Q: The target is a CxxH/CxxC protein from unclassified Planctomycetota, possibly one domain of it: MSKHLYAIVDGEVHPFNCYKKYTEIDALVAYANTEEHAMELATMYEHGEIEPAAFRCNKCGGTHQVLQES

The starting binder is a nanobody, numbered sequentially rather than by an antibody scheme: QVQLVESGGGSVQAGGSLRLSCAASGSTDSIKIMGWFRQAPGKEREGVAALFASSGKAYYADSVKGRFTVSLDNAKNTVYLQMNSLKPEDTALYYCAAINRYSYRIGSPGGYDYWGQGTQVTVSA

Where do they meet?

A: All structures and binding outcomes here are computed predictions, not measurements. The site combines a helical face, where the target's M39, A42 and T43 lie among glutamates, with a strand and loop from I8 to V13.

The binder's K32 and I33, in CDR1, touch M39. In CDR2, F52 lies against the helix, S55 hydrogen-bonds to E40, and K57 and Y59 reach E49. CDR3 pairs its backbone with G11 and V13, while its Y104 sits between strand and helix.

Q: What do F52->Y, Y102->G and R105->L do together?

A: They are predicted to impair binding, and none is kept. Originally, the binder's F52 rests on M39, E40 and T43, Y102 on V13, E35 and M39, and R105 on G11. The variant adds a hydroxyl, removes a ring and drops a charge, but cannot be placed reliably, so the cause is unclear.

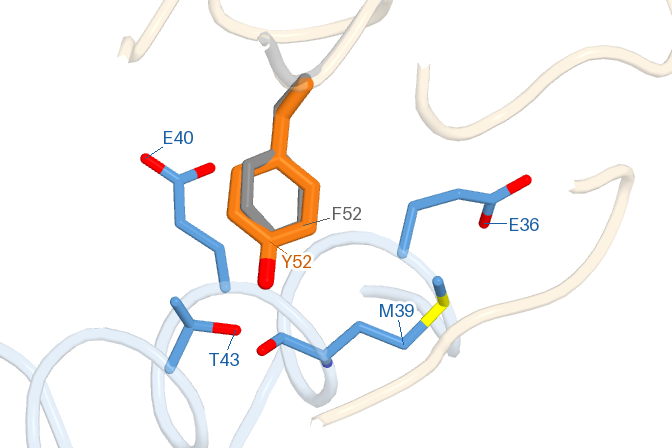
F52->Y laid onto the earlier pose beside E36, M39, E40 and T43, with the old side chain gray, the new orange and target residues blue. Each close-up shows one of several predicted models, with close polar atoms joined by dashes; some don't hold up in repeat predictions, and the text doesn't count them.

Q: And D29->S, K57->L and Y102->P?

A: Predicted binding is stronger, making this the best design so far. The binder's L57 trades a salt bridge with E49 for packing against E40. P102 keeps the backbone hydrogen bond to V13 and contact with E35, and its ring may stiffen CDR3. Position 29 has no lasting contact either way, while K32 gains a salt bridge to E35. The credit cannot be divided among the mutations.

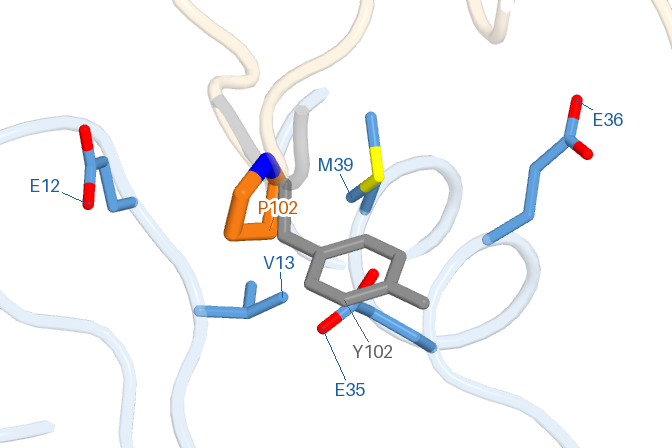
Y102->P with the target's E12, V13, E35, E36 and M39.

Q: What about F52->Y with the reversions L57->K and P102->Y?

A: Predicted binding is far weaker. The binder's F52 and L57 both lean on E40, and P102 pairs with V13, but no dependable pose shows what replaces those contacts. The added hydroxyl and the reversions could each contribute.

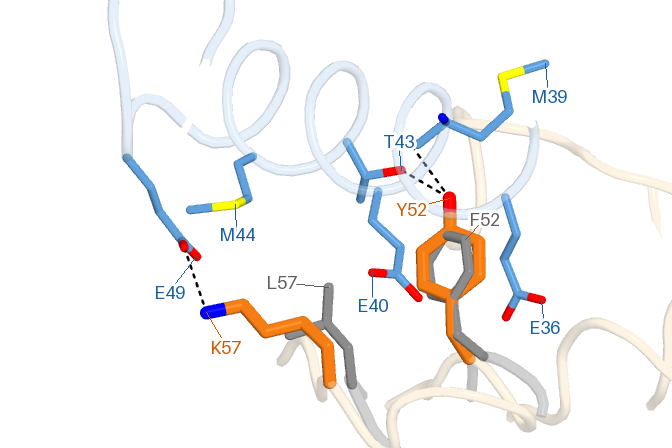
F52->Y and L57->K with the target's E36, M39, E40, T43, M44 and E49.

Q: How do S103->G and Y104->D fare in CDR3?

A: They are predicted to impair binding severely. The binder's S103 hydrogen-bonds to G11's backbone, and Y104 nestles among I8, V13, M39 and A42, near E12 and E46. The new arrangement is uncertain, but glycine lacks serine's hydroxyl, and aspartate would bring negative charge to a greasy patch flanked by acids.

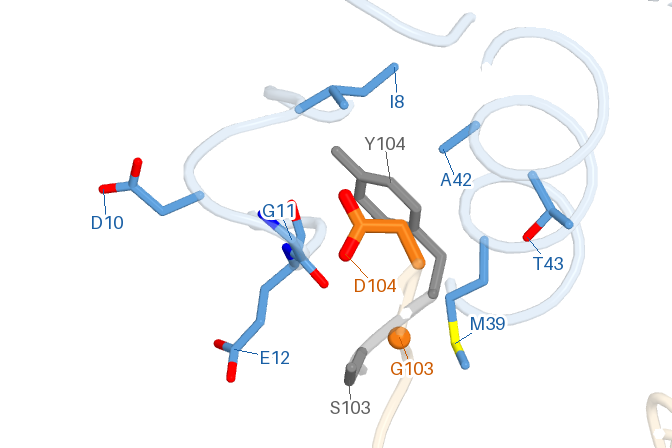
S103->G and Y104->D laid onto the earlier pose by I8, D10, G11, E12, M39, A42 and T43.

Q: Suppose the mutations are L57->F and R101->L?

A: Predicted binding falls sharply, leaving no trustworthy pose. Leucine cannot maintain the binder's R101 salt bridge to E12, and phenylalanine may be too bulky where L57 meets E40. Either could be responsible.

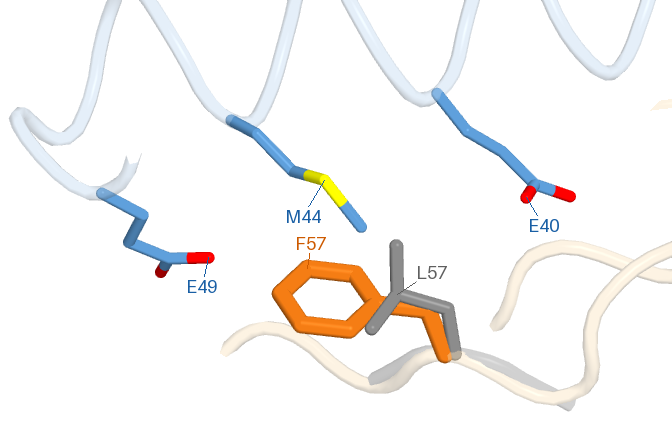
L57->F laid onto the earlier pose near E40, M44 and E49.

Q: What does S103->R do alone?

A: It is predicted to impair binding greatly. The binder loses the hydroxyl that bonds to G11's backbone. Arginine might seem suited to the nearby E12, but the complex is too uncertain to show such a pairing.

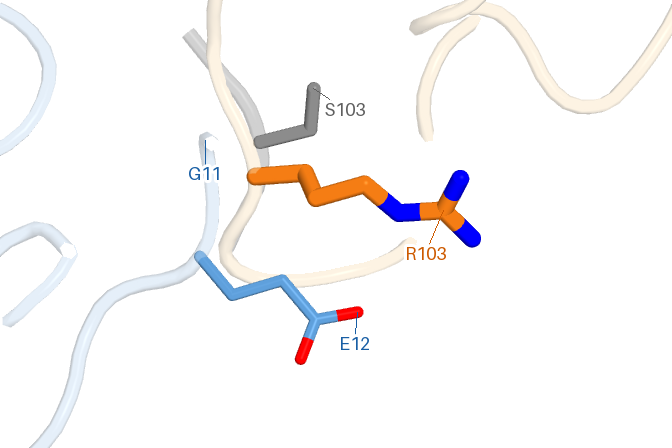
S103->R beside the target's G11 and E12.

Q: And S29->D, P102->Y and G107->S?

A: Predicted binding is much weaker, with no settled placement. Of these binder residues, only P102 touches the target consistently, at V13 and E35. Losing proline may loosen CDR3, though serine at 107 could also change the loop's shape.

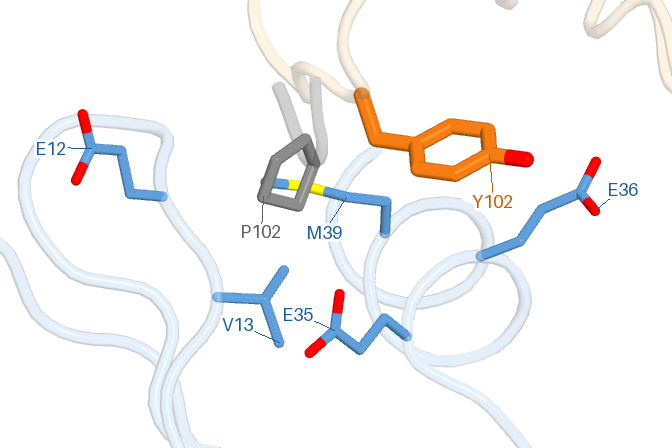
P102->Y near the target's E12, V13, E35, E36 and M39.

Q: What happens with S103->R and G107->N?

A: The pair is predicted to improve binding and becomes the best design so far. The binder's R103 exchanges serine's bond to G11 for packing and a salt bridge with E12, while N107 just grazes H47. Y104 gains a hydrogen bond to T43 involving backbone, and R105 now touches E46.

Since S103->R alone fares badly, N107 makes the difference in this setting, perhaps by shaping the loop. Whether it helps without R103 is unknown.

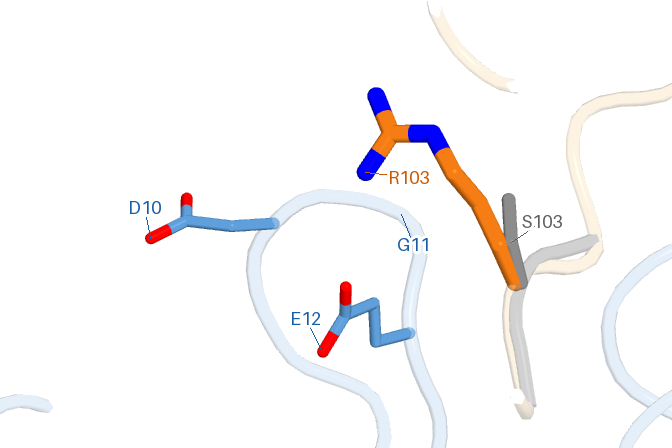
S103->R with the target's D10, G11 and E12.

Q: What about Y59->H in CDR2?

A: Predicted binding is far weaker. The binder's Y59 lies along T43, H47 and E49 and hydrogen-bonds to E49, whereas the shorter histidine keeps only T43. F52, A53 and S54 gain contacts with E36, but K32 loses its salt bridge there. Tyrosine's reach and hydroxyl appear to secure this end of the site.

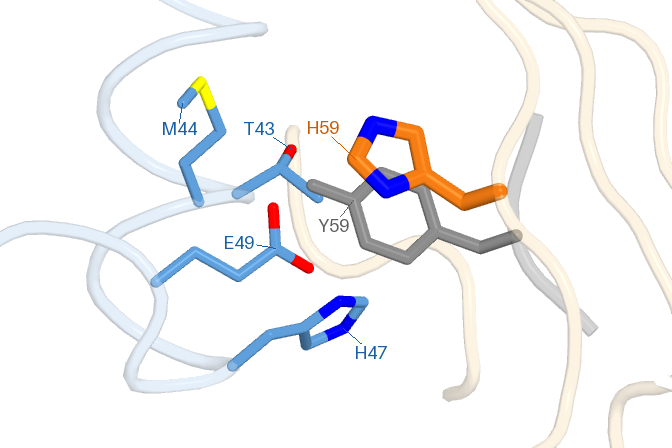
Y59->H among the target's T43, M44, H47 and E49.

Q: How does P102->K fare?

A: It is predicted to impair binding heavily. The binder's K102 keeps the backbone bond to V13 and the packing on V13 and E35, adding E12 and H14 without forming a salt bridge. S54 and Y104 gain hydrogen bonds, while K32 loses its bridge to E36. These contacts hardly explain so large a drop, and proline's rigidity may matter more.

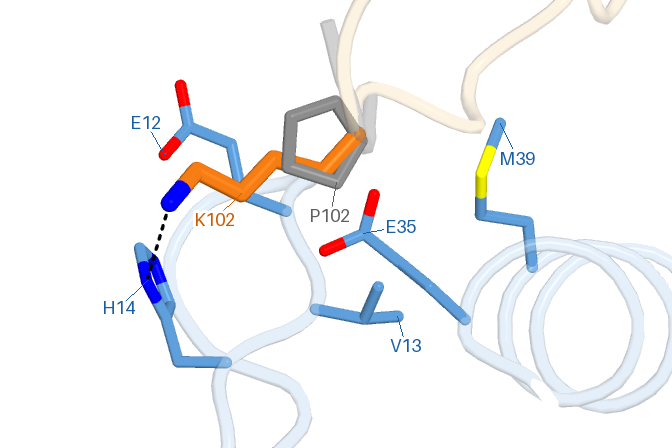
P102->K with the target's E12, V13, H14, E35 and M39.

Q: And G111->S, further along CDR3?

A: This mutation is predicted to improve binding, so it joins the best design so far. Neither residue at binder position 111 stays in touch with the target, so contacts do not explain the gain. Serine might limit the loop's flexibility.

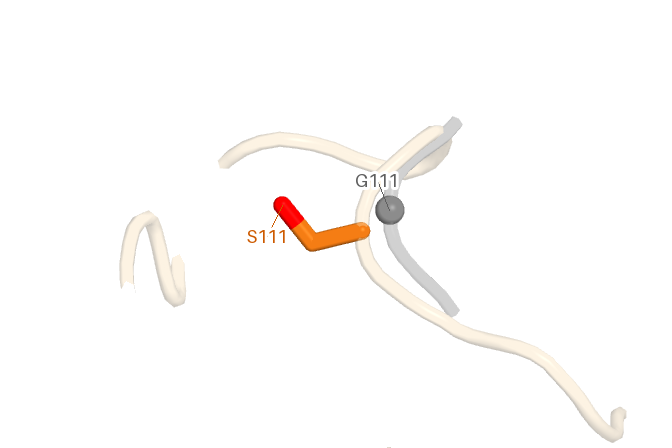
G111->S, with no target residue close enough to draw.

Q: What of F52->Y together with R103->S?

A: Predicted binding drops steeply, and no reliable pose emerges. Serine cannot preserve the binder's R103 salt bridge to E12. Tyrosine adds a hydroxyl where F52 meets M39, E40 and T43, and there may be no room for it. Their effects cannot be separated.

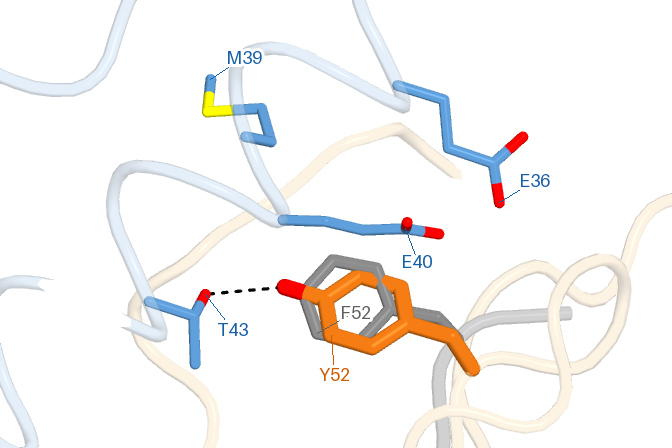
F52->Y beside the target's E36, M39, E40 and T43.

Q: What do Y104->L and R105->G do?

A: Predicted binding is much weaker. The binder's L104 retains I8, M39, A42 and the backbone bond to G11, but loses E12, T43 and E46. G105 gives up arginine's contact with G11 and the salt bridge it has by now formed with E46. P102 gains V13 and K32 packs against E36, but loses its bridge to E35. Keeping the hydrophobic contacts seems insufficient when the surrounding polar ones go.

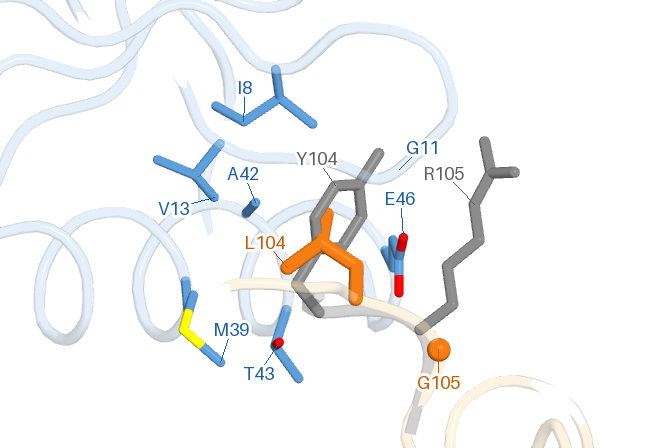
Y104->L and R105->G with I8, G11, V13, M39, A42, T43 and E46.

Q: And Y59->I, R103->N and R105->M?

A: Together they are predicted to impair binding greatly. The binder's I59 keeps only H47, losing T43 and E49. N103 still touches E12 and M105 still touches G11, but these neutral side chains cannot form the salt bridges to E12 and E46. Lost charge pairing and shorter reach at 59 are both plausible causes.

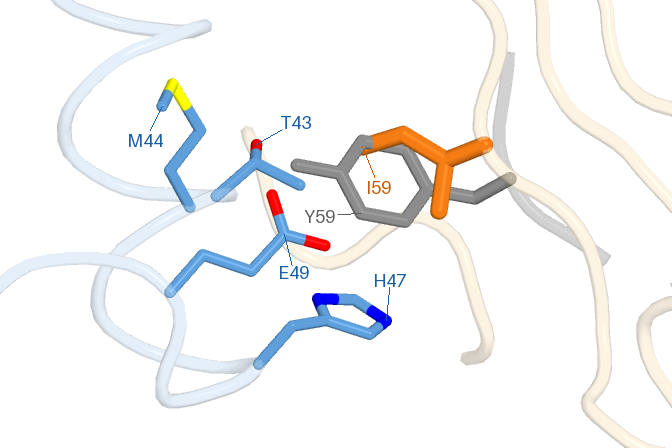
Y59->I near the target's T43, M44, H47 and E49.

Q: How about Y59->L, R101->I and R105->T?

A: Predicted binding is far weaker, and the nanobody's placement is uncertain. Its R101 only brushes M39 at this stage, so the likelier losses are Y59's hydrogen bond to E49 and R105's salt bridge to E46. Removing both arginines may also reduce attraction to this acidic face.

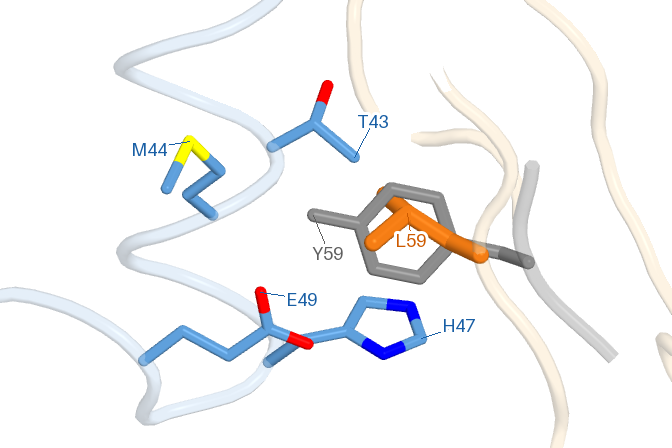
Y59->L near the target's T43, M44, H47 and E49.

Q: What does Y104->H do alone?

A: It is predicted to impair binding severely. The binder's Y104 spans I8, G11 and E12 on one side and M39, A42, T43 and E46 on the other. Histidine yields no dependable pose, and its smaller, more polar ring probably fills that space poorly.

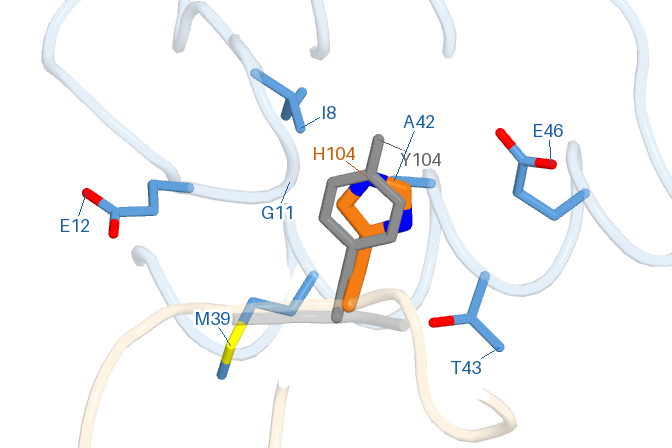
Y104->H among I8, G11, E12, M39, A42, T43 and E46.

Q: And F52->Y, P102->Y and R103->G?

A: Predicted binding is again much weaker. The variant alters the binder's packing around M39, removes the proline paired with V13 and deletes the side chain that bridges to E12. Without a credible pose, no single mutation can be blamed.

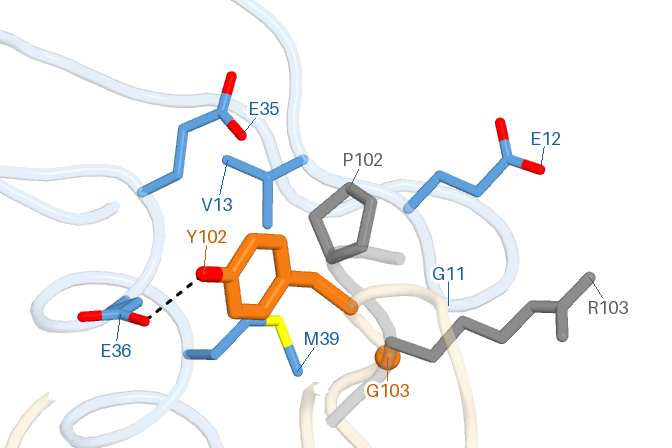
P102->Y and R103->G with G11, E12, V13, E35, E36 and M39.

Q: Which design comes out best overall?

A: The one carrying D29->S, K57->L, Y102->P, S103->R, G107->N and G111->S. Its predicted binding is far stronger than the starting design's, and its interface is modelled with confidence.

Its sequence is: QVQLVESGGGSVQAGGSLRLSCAASGSTSSIKIMGWFRQAPGKEREGVAALFASSGLAYYADSVKGRFTVSLDNAKNTVYLQMNSLKPEDTALYYCAAINRPRYRINSPGSYDYWGQGTQVTVSA

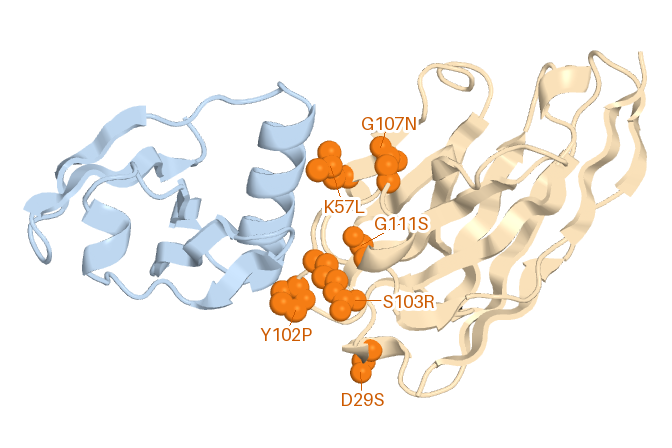
The final complex, target pale blue and binder pale orange, with side chains that differ from the start as orange spheres.

Q: What does this target want from a binder?

A: The predictions favor a hydrophobic center ringed by partners for the target's glutamates. The binder's Y104 fills the space by I8, M39 and A42, and Y59 reaches H47 and E49. Even histidine substitutes poorly for either. I33, F52, L57 and I106 supply nonpolar packing along the helix.

CDR3 bonds backbone to backbone with G11 and V13, and proline is favored at 102. Around the center, K32 pairs with E35 and E36, R103 with E12 and R105 with E46, while S55 hydrogen-bonds to E40. R103 is favored only alongside N107, and S111 helps without direct contact.

The predictions argue against shrinking either tyrosine, stripping the arginines or assuming that any added positive charge helps, as K102 and R103 alone show. Tyrosine at 52 appears only in weaker variants, though always with other mutations, so phenylalanine is the safer choice.